The target was a DUF2283 domain-containing protein from Actinomycetes: MRTTFDAEADAVYMAPVPEIAPGRSARNEVVETSGGTVVFDFDQAGMLLGVEVLGATNLLSGAFLAGAERIDQQ

The starting binder was an antibody Fv: VH: EVQLVESGGGLVQPGGSLRLSCAASGFSVSIFAIHWVRQSPGKGLEWVARINLGYGDTRYADSVKGRFTISADTSKNTAYLQMNSLRAEDTAIYYCSRATRLLTNLLMYWGQGTLVTVSS VL: DIQMTQSPILLSASVGDRVTITCRASQDIGNRLAWYQQRTNGSPRLLIYSGKHLASGVPSRFSGSRSGTDFTLTISSLQPEDEADYYCQQTKELPVTFGAGTKVEIK

Backbone model:
Amino acid sequence: MRTTFDAEADAVYMAPVPEIAPGRSARNEVVETSGGTVVFDFDQAGMLLGVEVLGATNLLSGAFLAGAERIDQQ
Amino acid sequence: EVQLVESGGGLVQPGGSLRLSCAASGFSVSIFAIHWVRQSPGKGLEWVARINLGYGDTRYADSVKGRFTISADTSKNTAYLQMNSLRAEDTAIYYCSRATRLLTNLLMYWGQGTLVTVSS
Amino acid sequence: DIQMTQSPILLSASVGDRVTITCRASQDIGNRLAWYQQRTNGSPRLLIYSGKHLASGVPSRFSGSRSGTDFTLTISSLQPEDEADYYCQQTKELPVTFGAGTKVEIK
Repeated sequence: MRTTFDAEADAVYMAPVPEIAPGRSARNEVVETSGGTVVFDFDQAGMLLGVEVLGATNLLSGAFLAGAERIDQQ
Repeated sequence: EVQLVESGGGLVQPGGSLRLSCAASGFSVSIFAIHWVRQSPGKGLEWVARINLGYGDTRYADSVKGRFTISADTSKNTAYLQMNSLRAEDTAIYYCSRATRLLTNLLMYWGQGTLVTVSS
Repeated sequence: DIQMTQSPILLSASVGDRVTITCRASQDIGNRLAWYQQRTNGSPRLLIYSGKHLASGVPSRFSGSRSGTDFTLTISSLQPEDEADYYCQQTKELPVTFGAGTKVEIK
């Protein structure tokens, strides 16, 4: 499981696998919440490829975010 | 820090060509969709093209199809817009923009823009 | 293509005023709408995504709302630094399309 946090965008991305081959993504499902938007990415077989959380500081604990790989500091 | 820096704009005659560059830092162009959007007094903000290497596609506005090509060089972490057969109506400030990871049409970060002037 | 009709084109208001800008989509786009601010000589900056959520670092005086295909950007108490152009954008499908813009001036 790889979790990245872009604090500048307030966005988290989570994926079970470190790399996804080009063209694997087929559709997404979007869930609106009061604190942000959660997006689920699926392949053609219906397998979950990854999840994006917009509004991450509203929807995820500070402890969870502290453990994520920071991509905005690179 | 996420940054996008456009370059390559300038003055060109109708029928000419230019290549714009969008140098990215703080993220990989192989992962996030990159858009070109242009801004002119007559047409306001107008979407031009998108490259999404994660989805394996490129898309173009009808007004530029066959004339413009969007591409990326992952080794330089840079996207490009090759503009051929330029017309006066292509005169604009050209921005590159990075989407979010999965909302590929939500334009989260924008560069400073580069001016393209097409004039005799 | 989805057309975005934005009004007013020009809005002149005083510091402290409540300012409202509207944007109508030509078809249902759900909540897939963004608002951008562009100051003179600047680039667009994301203010609101998904119709109502504030982007990181955006002051809480900004808010967005939706009623059907009508979207509203509100500035609850206009500040001098809010003098800028404002654009809506539908994020549902390509080609993504923008409203014509609203210029907000301080009088």

Residues are numbered sequentially along each chain, not by an antibody scheme. All structures and binding changes described here were computed, not observed in experiments.

The site spanned several target strands and their adjoining loops. CDR-H3 lay against the target's Tyr13, Val39, Val51 and Leu54, among the acidic Asp6, Glu8, Asp41 and Glu52. CDR-H2 reached Gly23 and Ser25, while CDR-L2 met the stretch from Glu32 to Thr37. Each mutant was compared with the incumbent, the best design up to that point.

## Heavy-chain Y55L

Heavy-chain Tyr55, in CDR-H2, rested against target Ser25. With Y55L made, the binder was predicted to bind about equally well. Leucine only grazed target Gly23 and Ser25, suggesting that the aromatic ring had contributed little. The starting design remained the incumbent.

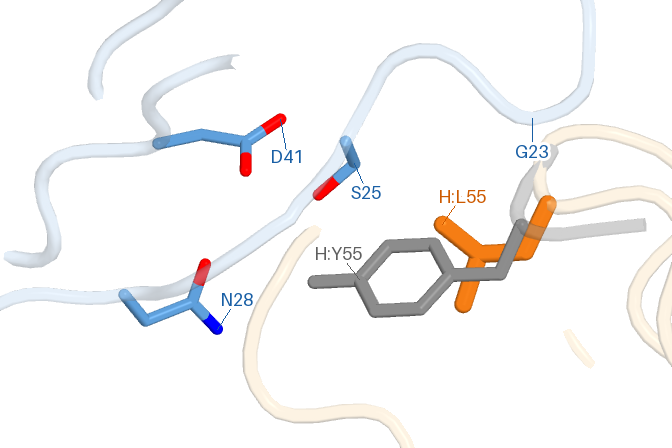
Heavy-chain Y55L, with the old side chain in gray, the new one in orange, and target Gly23, Ser25, Asn28 and Asp41 in blue. These views use one predicted model apiece and draw its polar contacts as dashes; the text follows the consensus of the predictions, so the two can differ.

## Heavy-chain T100S

In CDR-H3, heavy-chain Thr100 hydrogen-bonded to target Glu52 and touched Leu54. Once T100S was in the sequence, predicted affinity was higher.

Serine kept the hydrogen bond but gave up Leu54, which heavy-chain Met108 now contacted, and heavy-chain Arg101 settled against target Glu52. Removing a methyl group may have let these neighbors fit more closely. This mutant became the incumbent.

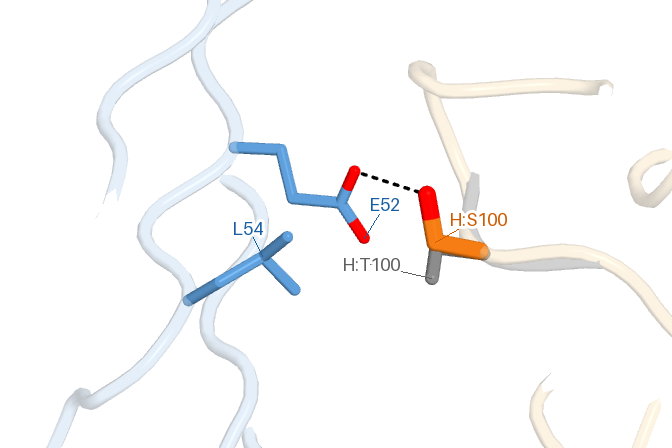
Heavy-chain T100S beside target Glu52 and Leu54.

## Heavy-chain L102E

Heavy-chain Leu102, also in CDR-H3, nestled among target Tyr13, Val39, Asp41, Val51 and Glu52, with backbone hydrogen bonds to Asn28 and Glu52. Owing to L102E, the modelled complex weakened.

Glutamate preserved those bonds but lost Val51 and brought a negative charge close to Asp41. Repulsion and a poorer fit in this partly hydrophobic pocket were plausible causes. The swap was dropped.

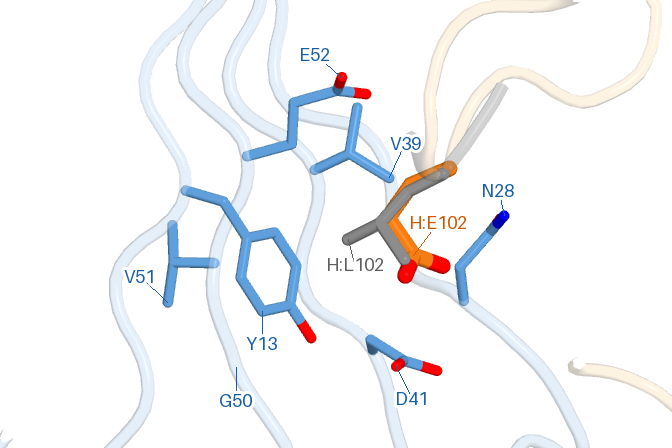
Heavy-chain L102E among target Tyr13, Val39, Asp41, Val51 and Glu52.

## Heavy-chain Y55R

This mutant placed arginine where heavy-chain Tyr55 leaned on target Ser25. Swapped into the incumbent, Y55R boosted predicted binding.

Arginine still lay against Ser25 and added hydrogen bonds to it and to target Asn28. Since leucine had made little difference here, the gain probably came from arginine's long reach and hydrogen-bond donors rather than from removing the ring. The new incumbent carried both T100S and Y55R.

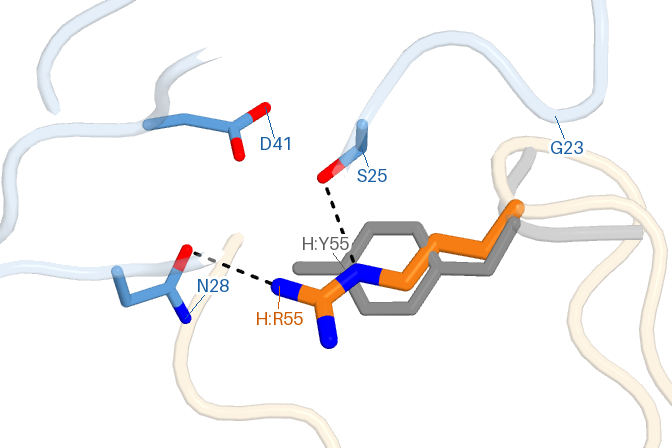
Heavy-chain Y55R with target Gly23, Ser25, Asn28 and Asp41.

## Heavy-chain G56D

Heavy-chain Gly56, in CDR-H2, only brushed target Gly23. The G56D form was predicted to perform on a par with the incumbent. Aspartate skimmed target Pro22 and Gly23, apparently finding no partner for its charge, and was not kept.

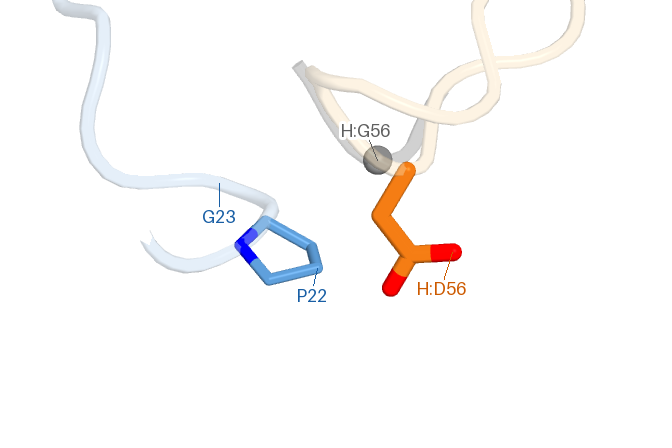
Heavy-chain G56D near target Pro22 and Gly23.

## Light-chain Y49D

Light-chain Tyr49, a framework residue, covered target Leu54 and hydrogen-bonded to the backbone of target Gly55. The computed verdict on Y49D was detrimental.

Aspartate made no lasting contact, and light-chain Asn31, Ser50 and His53 all lost their hold on target Glu32. New contacts elsewhere, from heavy-chain Glu1 and light-chain Ser56, did not compensate. The ring probably both shielded Leu54 and positioned the nearby loops, so losing it cost more than its own contacts. Tyrosine stayed.

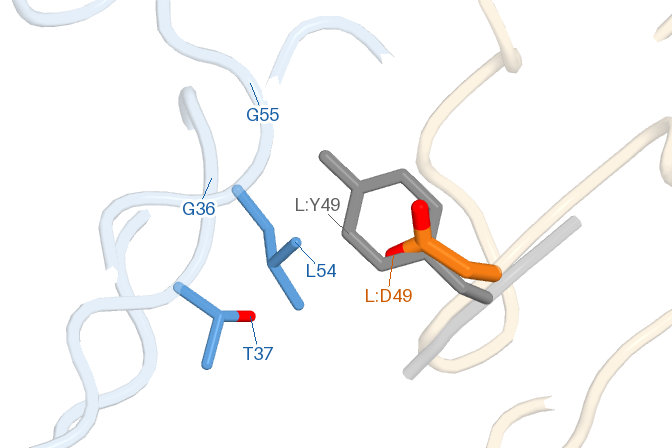
Light-chain Y49D with target Gly36, Thr37, Leu54 and Gly55.

## Light-chain G30S

Light-chain Gly30, in CDR-L1, had no persistent contact with the target. With G30S made, the binder was expected to bind about as well as before. Serine likewise stayed out of reach, and the incumbent stood.

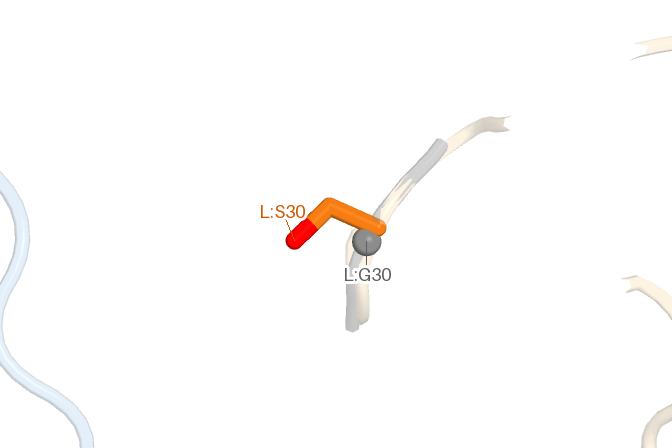
Light-chain G30S, with no target residue close enough to draw.

## Light-chain A55G

Light-chain Ala55 sat in CDR-L2 without steadily engaging the target. Once A55G was in the sequence, predicted affinity was essentially unchanged. Glycine found no partner either, and a new contact between light-chain Ser56 and target Ala9 seemed to matter little. Alanine was retained.

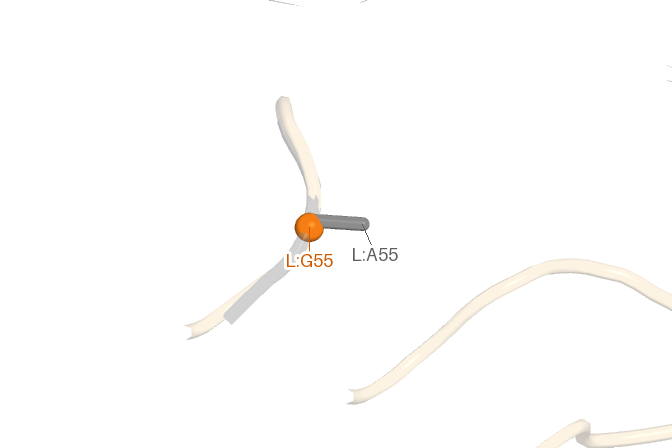
Light-chain A55G, with no target residue near enough to show.

## Heavy-chain R98I

At the base of CDR-H3, heavy-chain Arg98 formed a salt bridge with target Asp6. Owing to R98I, the complex was predicted to weaken.

Shorter and uncharged, isoleucine made no stable contact, and heavy-chain Met108 slipped off target Leu54. Losing the charge pair was the likeliest cost, and the swap was discarded.

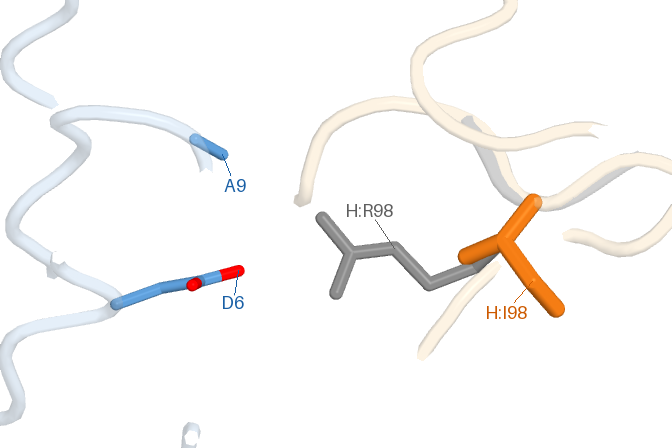
Heavy-chain R98I beside target Asp6 and Ala9.

## Light-chain H53Y

In CDR-L2, light-chain His53 hydrogen-bonded to target Glu32 and the backbones of Thr33 and Gly36, while lying against Gly35 and Gly36. Introduced into the incumbent, H53Y impaired modelled binding.

Tyrosine preserved the backbone bonds and the packing, but neither it nor light-chain Ser50 bonded to Glu32. The compact histidine ring apparently suited this polar network better, and it remained in place.

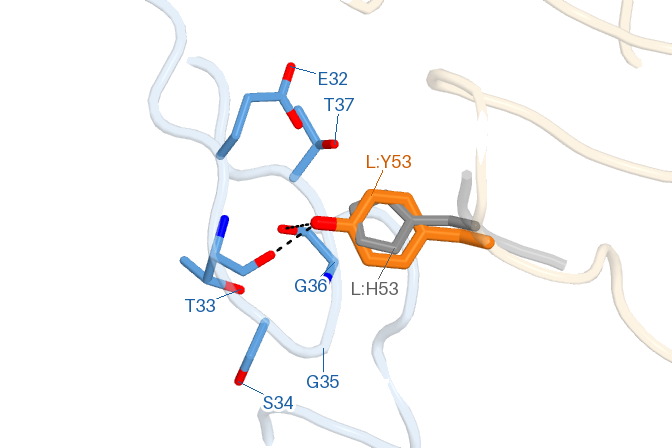
Light-chain H53Y along the target stretch from Glu32 to Thr37.

## Heavy-chain Y109D

Heavy-chain Tyr109, at the end of CDR-H3, pressed against target Glu8 and Ala9 and hydrogen-bonded to Asp6 and the Ala9 backbone. The Y109D form was predicted to perform worse than the incumbent.

Aspartate lost these interactions and sat near the similarly charged Glu8, while heavy-chain Met108 left target Leu54. Lost contacts and repulsion probably both contributed. The swap was not carried forward.

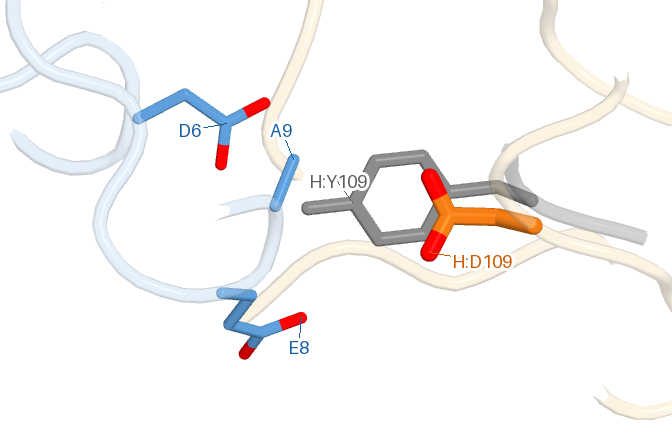
Heavy-chain Y109D with target Asp6, Glu8 and Ala9.

## Heavy-chain L102R

Arginine next replaced heavy-chain Leu102, whose pocket included target Val39, Asp41 and Val51. The computed verdict on L102R was strongly detrimental.

Arginine formed a salt bridge with Asp41 but lost Val51, and heavy-chain Arg101 no longer lay against target Glu52. Pairing charges apparently could not pay for fitting a long, polar side chain into a space suited to leucine. The incumbent held.

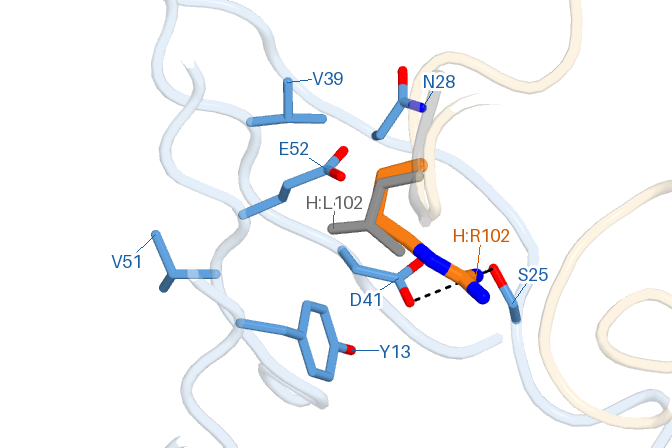
Heavy-chain L102R among target Tyr13, Val39, Asp41, Val51 and Glu52.

## Heavy-chain L102M

Methionine, another hydrophobic residue, took the place of heavy-chain Leu102 between target Tyr13, Val39 and Val51. With L102M made, the binder was predicted to bind far worse.

The Val51 contact and the backbone hydrogen bond to target Asn28 disappeared. Leucine's branched shape may have mattered, although these losses did not fully explain so large a drop. Leucine stayed.

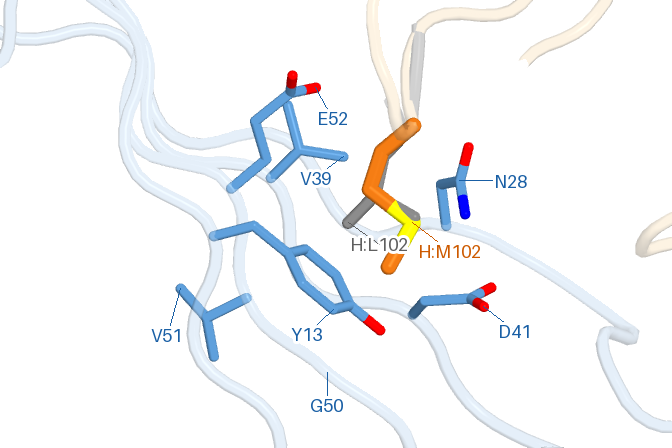
Heavy-chain L102M with target Tyr13, Asn28, Val39, Asp41 and Val51.

## Heavy-chain L53I

Heavy-chain Leu53, in CDR-H2, made only glancing contact with target Pro22. Once L53I was in the sequence, computed affinity was about the same. Isoleucine touched Pro22 just as lightly, so the shifted branch probably had little to act on. The swap was left out.

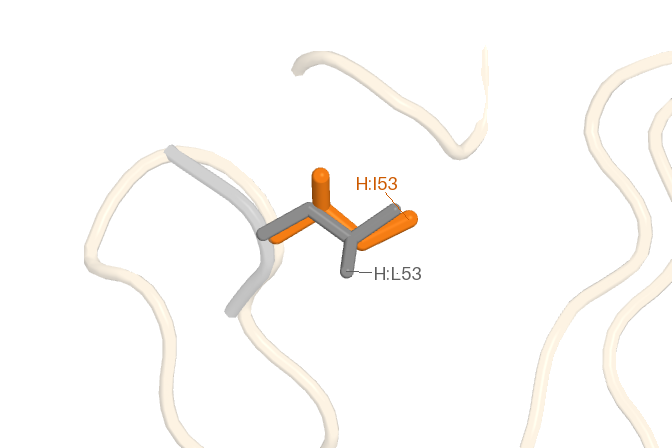
Heavy-chain L53I, with no target residue close enough to appear.

## Heavy-chain L102Y

This mutant put an aromatic ring where heavy-chain Leu102 met target Tyr13, Val39 and Val51. Owing to L102Y, the modelled complex weakened greatly.

Tyrosine kept Val51 and reached target Gly50 but lost Tyr13, and heavy-chain Arg101 stopped packing against target Glu52. Contacts gained elsewhere did not rescue it. The ring was probably too bulky to sit as leucine had, and the swap was rejected.

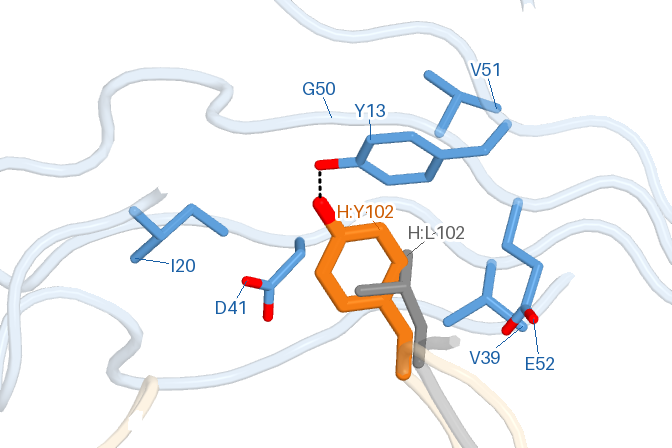
Heavy-chain L102Y among target Tyr13, Val39, Asp41, Gly50, Val51 and Glu52.

## The resulting design

The best design carried heavy-chain T100S and Y55R, had a confidently modelled interface, and was predicted to bind better than the start: VH: EVQLVESGGGLVQPGGSLRLSCAASGFSVSIFAIHWVRQSPGKGLEWVARINLGRGDTRYADSVKGRFTISADTSKNTAYLQMNSLRAEDTAIYYCSRASRLLTNLLMYWGQGTLVTVSS VL: DIQMTQSPILLSASVGDRVTITCRASQDIGNRLAWYQQRTNGSPRLLIYSGKHLASGVPSRFSGSRSGTDFTLTISSLQPEDEADYYCQQTKELPVTFGAGTKVEIK

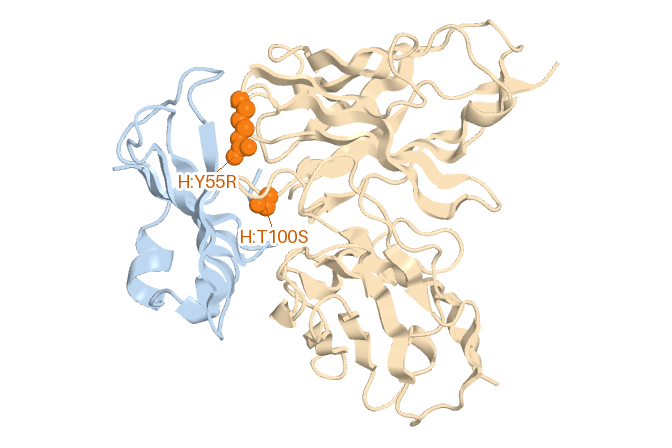
The final complex, with the target in pale blue, the binder in pale orange, and the heavy-chain Y55R and T100S side chains as orange spheres.

At the center of the interface, the predictions favored leucine at heavy-chain 102 over every alternative tried. Around it, they favored a small hydroxyl side chain at heavy-chain 100 for target Glu52, and arginine at heavy-chain 55 for target Ser25 and Asn28. They also favored keeping heavy-chain Arg98 and Tyr109 against target Asp6, light-chain Tyr49 over target Leu54, and light-chain His53 bonded to target Glu32.

The swaps tried at the fringe, at heavy-chain 53 and 56 and light-chain 30 and 55, made little predicted difference. The predictions argued against placing acidic residues beside target Glu8 or Asp41, trading the tyrosines at heavy-chain 109 or light-chain 49 for aspartate, disturbing the network around target Glu32, and giving up the fit of heavy-chain Leu102, even for a salt bridge.